Mutations in a minibinder against a Bacillaceae SRPBCC family protein

The binder covered a largely hydrophobic surface of an SRPBCC family protein from Bacillaceae, made up of a helix near the C-terminus and neighboring loops rich in phenylalanine and proline. All structures and binding effects described here were predicted by computation, not measured.

Target sequence: MGRGTFKYETTIDAPLSEVWDFFKSAENLTVITSFPRIKLHSDSSTIEGNHIEMELNFGVVQKKWTAKILEVKEEEYFIDKGVKIPFPFIEWEHRHQFDSDGSRTKMTDIVNYQASIPNLFVTLVLRQMFSGRKKVLVKKFTSK

Starting binder sequence: MDEFEEALEIFAESGFRRLSKLSYAILRLYRAYKRKHGDDPDSLYEKFDAVYAEKEDEFEKAFEKNDDDGIDEIVEAFEEVLR

The two are predicted to dock like this:
């Protein structure tokens, strides 16, 4: 059983305001996440205090995940926390950081977690998931 | 079935070829290790963390390249530690 921090960076060829607008609703997760597939069951607005209820489909297994938006600083970051989360996670806090690089945006995902499986496997799964999200994000914003 | 086995089965059935391949291989090794040495999860987790610490760059490379060779190297590292 281990605590860990996972960090993933994505550079998006778009202005900060455009990228931020995309992430104002958790509907973006259904678009950019191919595994697990995500279905929303609640209001999905990225607003402090809002609860976002999701169903994650891993193929043969479906899991519920409820996140609470803890903090939102417009065009800077937002933080969510898992308040009902499935095995193997015990704790989950996710910072979404956005920084302008002139005409580009650097998005940094920082996940602080506690899980009941070795950190190695958490890291591998998260890297797979965020790598897949990065591919979709980059394609979405560079198809000019 | 313990919690680690359940997680490995979920990942093995994920539909993502590389994650599935790795997870299935680790599940087989884990079950074989448990049959031979008994259920000692703290010792086993230390062995897995040691593999990760030694091979972190190779693991990262394997997951960036859409390539089976990197996954095979990861599996071989675990086999060596779990003998």
């Amino acid at each position: 059983m281990g605590r860990g921090t996972f960090k993933y960076e994505t550079t998006i060829d778009a202005p900060l305001s455009e990228v931020w607008d995309f992430f104002k609703s958790a509907e973006n997760l259904t678009v950019i996440t191919s595994f697990p597939r995500i279905k929303l069951h609640s209001d999905s607005s990225t607003i402090e205090g809002n609860h976002i209820e999701m169903e994650l489909n891993f193929g043969v297994v479906q899991k519920k995940w409820t996140a609470k938006i803890l903090e939102v600083k417009e065009e800077e970051y937002f933080i969510d926390k898992g308040v009902k989360i499935p095995f193997p996670f015990i704790e989950w806090e996710h910072r979404h950081q956005f920084d302008s690089d002139g005409s580009r945006t650097k998005m940094t995902d920082i996940v602080n977690y506690q899980a009941s499986i070795p950190n190695l496997f958490v890291t591998l799964v998260l890297r797979q998931m965020f790598s897949g999200r990065k591919k979709v994000l980059v394609k979405k914003f560079t198809s000019k | 079935m313990d919690e680690f086995e359940e997680a490995l089965e979920i990942f093995a059935e994920s539909g993502f070829r590389r994650l599935s391949k790795l997870s299935y291989a680790i599940l087989r090794l884990y079950r074989a290790y448990k049959r031979k040495h008994g259920d000692d999860p703290d010792s086993l987790y230390e062995k897995f963390d040691a593999v990760y610490a030694e091979k972190e760059d190779e693991f990262e490379k394997a997951f960036e390249k859409n390539d089976d060779d990197g996954i095979d190297e990861i599996v071989e590292a675990f086999e060596e530690v779990l003998r």

The 83-residue binder had four helices and faced the target mainly with helices 1 and 3. Every mutation was in the binder. Each mutant was built from and compared with the reference, meaning the best design up to that point.

Glu13Asp with Asp49Glu was computed to be about neutral. Position 13, in helix 1, only grazed the target's Val60 with either side chain. In helix 3, the longer Glu49 hydrogen-bonded to the backbone of the target's Asn119, which the aspartate had merely brushed. The new bond brought no net gain, and the reference was unchanged.

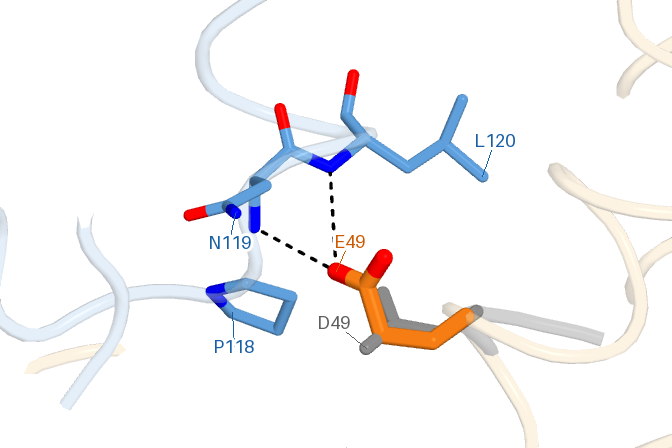
Asp49Glu beside the target's Pro118, Asn119 and Leu120, with the old side chain gray, the new one orange and target residues blue. The close-ups each come from a single predicted structure, whose polar contacts are dashed; some don't hold up in repeat predictions, and the text doesn't count them.

Ser14Leu with Phe63Tyr was computed to be favorable and became the reference. In helix 1, Ser14 had touched the target's Phe35, and leucine reached Phe58 as well, plausibly a better match for these aromatic rings. In helix 3, Tyr63 kept the contact with the target's Leu124 but lost the one with Gln128. The binder's Tyr52 also gained a hydrogen bond to the target's Thr123. Neither mutation could be credited alone.

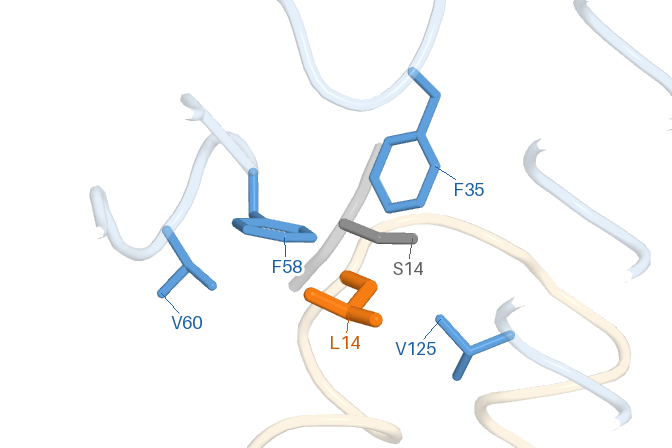
Ser14Leu with the target's Phe35, Phe58, Val60 and Val125.

For Phe4Leu with Ala7Met, the computed effect was unfavorable, and no reliable complex emerged. In helix 1, Phe4 had rested on the target's Pro118 and Phe121, and Ala7 on Phe87 and Ile117. Losing the ring or crowding the alanine's site could have been responsible.

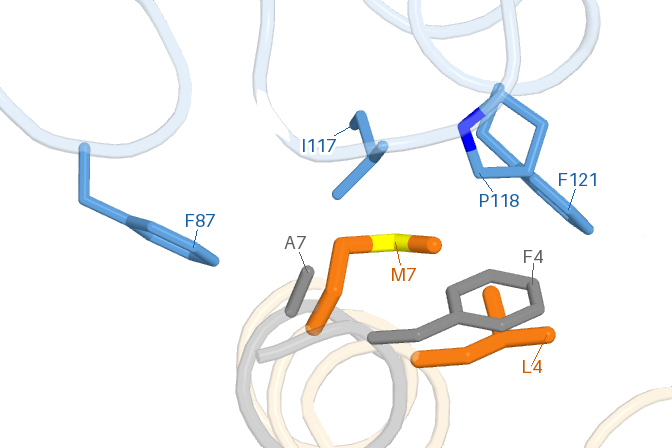
Phe4Leu and Ala7Met with the target's Phe87, Ile117, Pro118 and Phe121.

Phe4Ala with Glu6Met was computed to be strongly unfavorable. This binder could not be placed with confidence either. Glu6 had made no lasting target contact, so suspicion fell on removing the Phe4 ring from the target's Pro118 and Phe121.

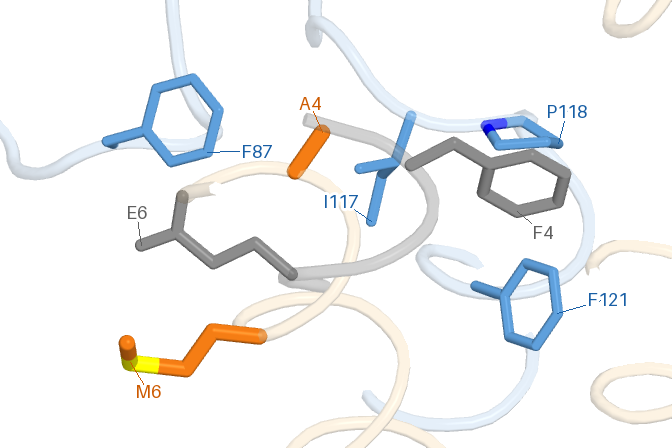
Phe4Ala and Glu6Met near the target's Phe87, Ile117, Pro118 and Phe121.

Ile10Glu with Glu56Arg was computed to be strongly favorable, and both were carried forward. Ile10, in helix 1, had no stable target contact in the reference, whereas glutamate formed a salt bridge with the target's Lys63 and lay against Phe87. The binder's Ala7 and Phe11 also gained contact with the target's Pro88, although Leu14 left Phe35. Position 56, in helix 3, engaged the target neither before nor after, so the new charge pair was the likelier, though unproven, cause.

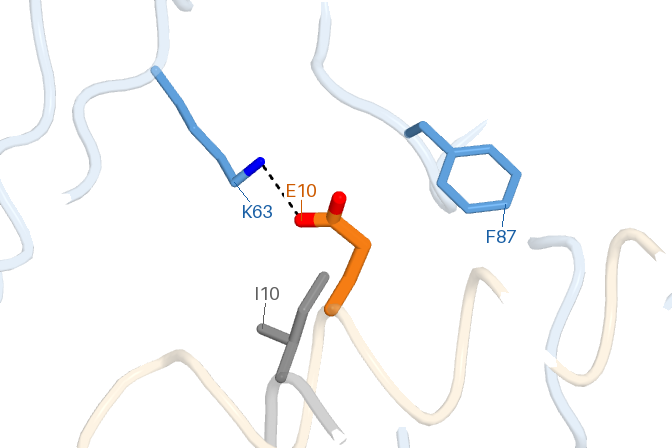
Ile10Glu with the target's Lys63 and Phe87.

A large unfavorable effect was computed for Glu3His with Asp42Trp. Glu3, early in helix 1, had hydrogen-bonded to the target's Ser116, while histidine lay against Phe87 instead. In helix 3, Trp42 packed on the target's Met1, which aspartate had hardly reached. The new packing apparently did not offset the losses, which included the bond from the binder's Tyr63 to the target's Gln128.

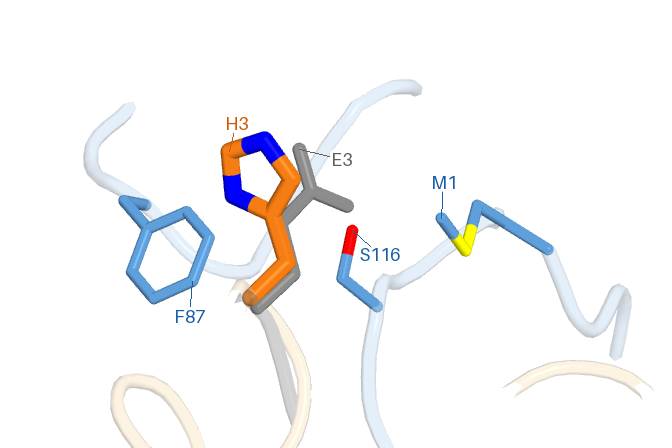
Glu3His with the target's Met1, Phe87 and Ser116.

Val81Ala alone was computed to be strongly unfavorable. Neither side chain at this loop position near the binder's C-terminus held a target contact, and the interface did not explain the result. Valine may have supported the binder's own fold.

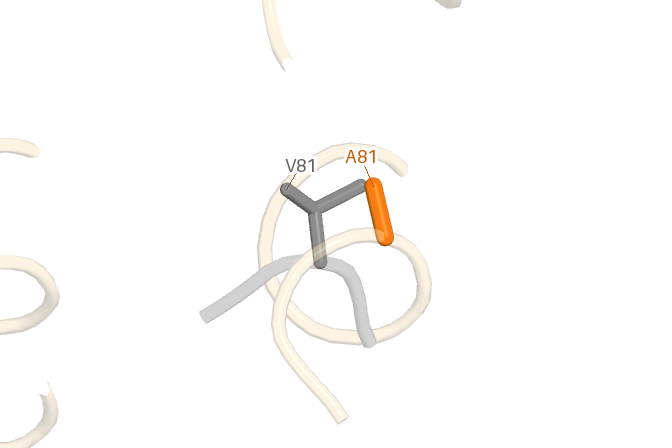
Val81Ala, with no target residue close enough to be drawn.

Glu6Asp with Phe78Thr was also computed to be highly unfavorable. In this reference, Glu6 lay against the target's Phe87, and Phe78, in helix 4, against Leu120. Both shorter replacements lost contact. Threonine, small and polar, was probably a poor substitute for a ring covering leucine, though its effect was not isolated.

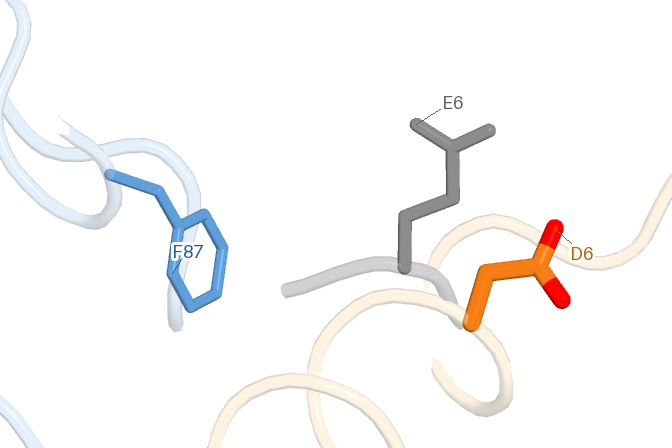
Glu6Asp beside the target's Phe87.

The computed effect of Glu3Phe with Tyr63Asn was strongly unfavorable. The binder shifted, and Phe3 traded the hydrogen bond to the target's Ser116 for packing on Phe58, Val61, Lys63, Pro86 and Phe87. Asn63 only skimmed the target's Arg127, giving up the tyrosine's packing on Leu124 and its bond to Gln128. The binder's Ala7 also left the target's Phe87 and Pro88, so the added packing came with the loss of established contacts.

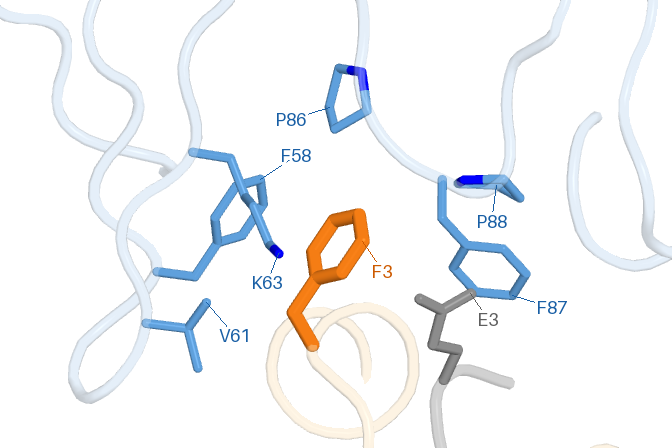
Glu3Phe with the target's Phe58, Val61, Lys63, Pro86, Phe87 and Pro88, the old binder laid onto the new pose.

Phe16Leu with Asp49Ser carried a large computed penalty. From the loop after helix 1, Phe16 had spanned the target's Phe35, Phe58, Val125 and Gln128, while leucine retained only Phe35 and Gln128. Asp49 had by now formed hydrogen bonds to the backbone and side chain of the target's Asn119, and the shorter serine lost them. Either loss could have mattered.

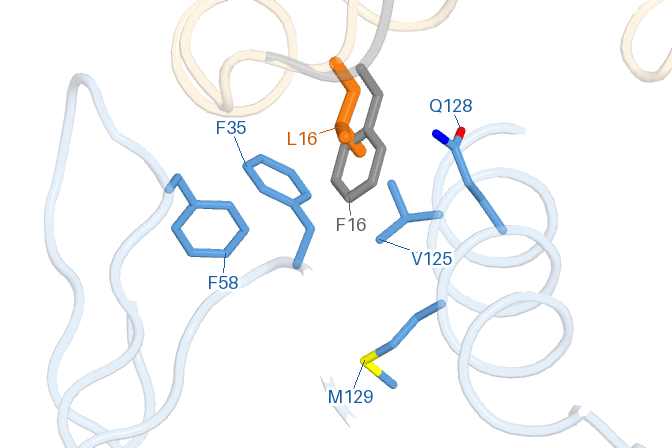
Phe16Leu with the target's Phe35, Phe58, Val125, Gln128 and Met129.

Together, Ala7Gly and Leu14Ala were computed to be strongly unfavorable. Gly7 lost the alanine's contacts with the target's Phe87, Pro88 and Ile117, Ala14 no longer reached Phe58, and the binder moved on the surface. Both mutations removed nonpolar bulk from helix 1, and glycine may also have loosened the helix.

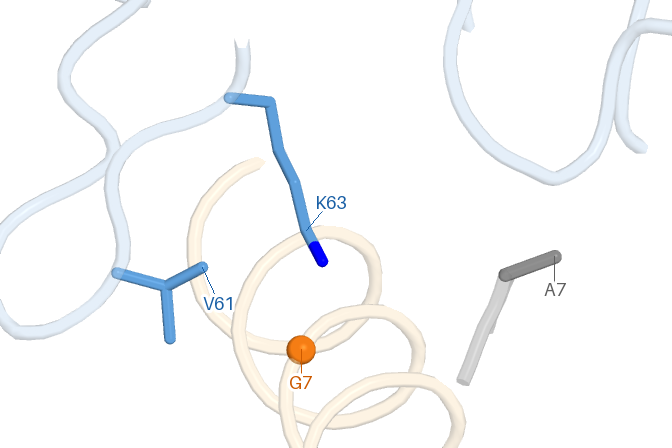
Ala7Gly near the target's Val61 and Lys63, the old binder laid onto the new pose.

Glu10Leu with Tyr63Phe was computed to be unfavorable. Leu10 packed on the target's Val61, Lys63 and Phe87 but could not form the salt bridge. The binder's Phe63 spread across the target's Leu120, Thr123, Leu124 and Arg127, but lacked the hydroxyl that had bonded to Gln128. Broader packing evidently did not make up for the polar interactions.

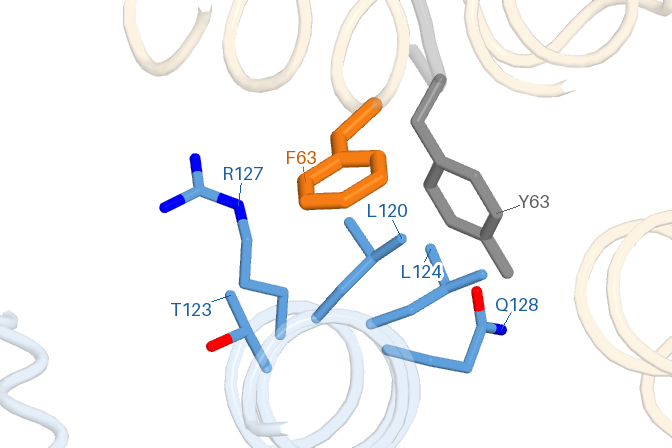
Tyr63Phe with the target's Leu120, Thr123, Leu124, Arg127 and Gln128.

For Leu8Met with Glu60Thr, the prediction was strongly unfavorable. Met8, in helix 1, stayed on the target's Phe121 as leucine had. Thr60, in helix 3, still touched the target's Arg127 but lost the glutamate's salt bridge. That was the more obvious defect, although the binder's Glu3 and Ala7 also lost contacts.

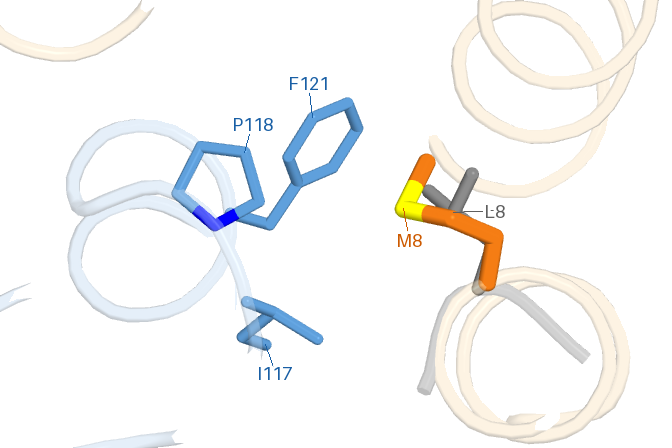
Leu8Met with the target's Ile117, Pro118 and Phe121.

Phe48Ile with Tyr52Trp, both in helix 3, was computed to be very unfavorable. Ile48 kept the target's Pro118 but lost Phe121, while Trp52 covered Asn119, Leu120 and Thr123 just as tyrosine had. Helix 1 lost contacts too, suggesting that the changed side-chain shapes disturbed the fit more widely.

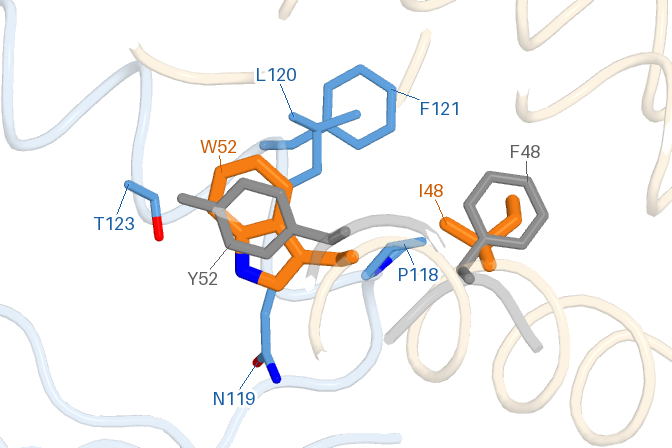
Phe48Ile and Tyr52Trp with the target's Pro118, Asn119, Leu120, Phe121 and Thr123.

Leu19Met with Glu60Gln was likewise computed to be strongly unfavorable. In helix 2, Met19 added the target's Phe121 and Leu124 to the leucine's contact with Val125. Gln60 replaced the salt bridge to the target's Arg127 with a hydrogen bond. Together with the threonine mutant, this suggested that position 60 needed its charge, although neither mutation was tested alone.

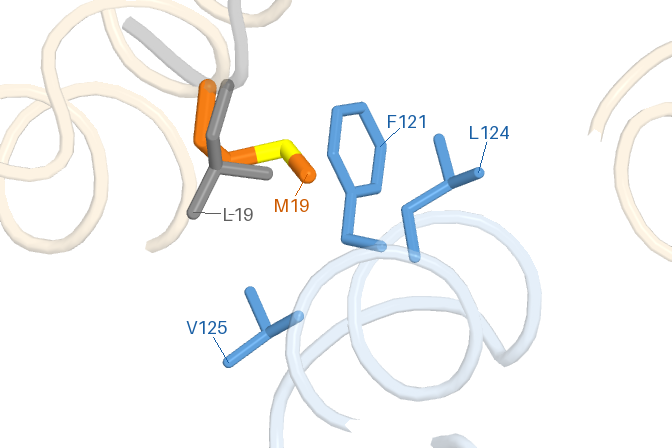
Leu19Met with the target's Phe121, Leu124 and Val125.

Ala7Val with Glu10Arg had a large unfavorable computed effect. The branched Val7 kept the target's Phe87 and Ile117 but lost Pro88. Arg10 lost both the salt bridge to the target's Lys63 and the contact with Phe87, and only grazed Val61. Repulsion between arginine and lysine was a plausible contributor.

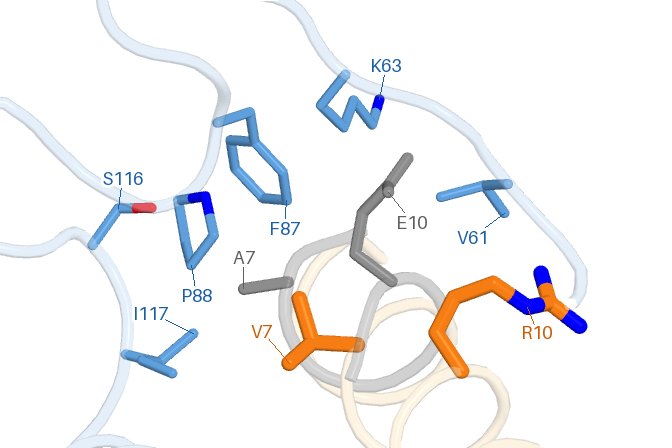
Ala7Val and Glu10Arg with the target's Val61, Lys63, Phe87, Pro88, Ser116 and Ile117.

Asp42Leu with Phe48Leu was computed to be strongly unfavorable, with no dependable binding arrangement. Asp42 had only brushed the target's Met1, whereas Phe48 had covered Pro118 and Phe121. As with isoleucine, loss of that ring was the likelier cause, though the other mutant at position 42 had also fared poorly.

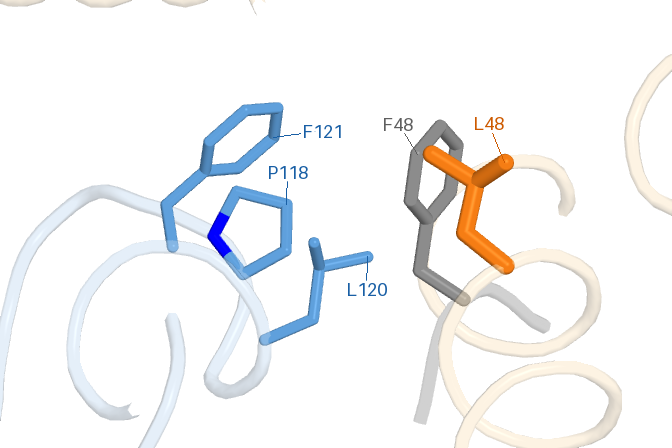
Phe48Leu with the target's Pro118, Leu120 and Phe121.

Glu64Asp on its own was computed to be favorable and became the reference. In helix 3, glutamate had scarcely touched the target's Arg127, but aspartate formed a salt bridge with it, alongside the one from the binder's Glu60. The shorter side chain presumably placed the same charge better. The binder's Arg18 also took up a contact with the target's Gln128 as Phe16 lost its own.

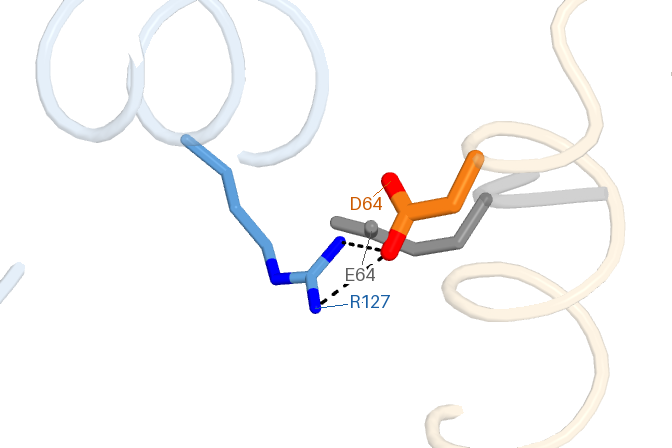
Glu64Asp beside the target's Arg127.

The single mutation Phe59Leu was computed to be strongly unfavorable, and its position on the target was uncertain. Phe59, in helix 3, had packed on the target's Leu120. Hydrophobicity alone was evidently not enough, and the ring may have been needed to fill this space or to support the binder's core.

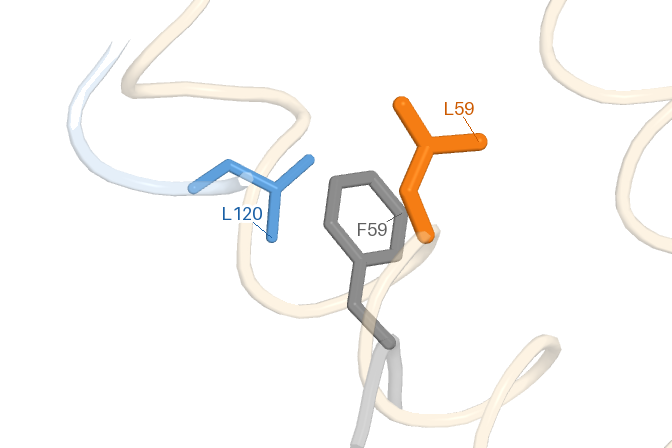
Phe59Leu beside the target's Leu120.

The best design overall carried Ile10Glu, Ser14Leu, Glu56Arg, Phe63Tyr and Glu64Asp. It was computed to be far more favorable than the starting binder, with a confidently predicted interface.

Final binder sequence: MDEFEEALEEFAELGFRRLSKLSYAILRLYRAYKRKHGDDPDSLYEKFDAVYAEKRDEFEKAYDKNDDDGIDEIVEAFEEVLR

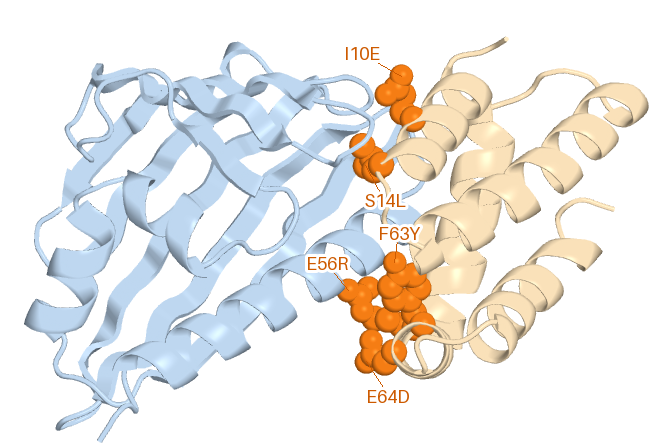
The whole final complex, with the target pale blue, the binder pale orange and side chains that differ from the start as orange spheres.

The predictions favored a hydrophobic center with aromatic binder side chains: Phe4 and Phe48 on the target's Pro118, Phe48 also on Phe121, and Tyr52, Phe59 and Phe78 on Leu120. The target's loops were best covered by a small Ala7 against Phe87 and Pro88, with Phe11 beside it, and by Leu14 and Phe16 against Phe58.

Around that center, they favored matched polar partners: the binder's Glu10 for the target's Lys63, Glu60 and Asp64 for Arg127, Glu3 for Ser116, and Tyr63 for Gln128. They argued against shrinking the aromatic residues, resizing Ala7, neutralizing or reversing those charges, trading polar bonds for extra packing, and trimming Val81. Most of these preferences were inferred from paired mutations, and only those at positions 59, 64 and 81 came from single changes.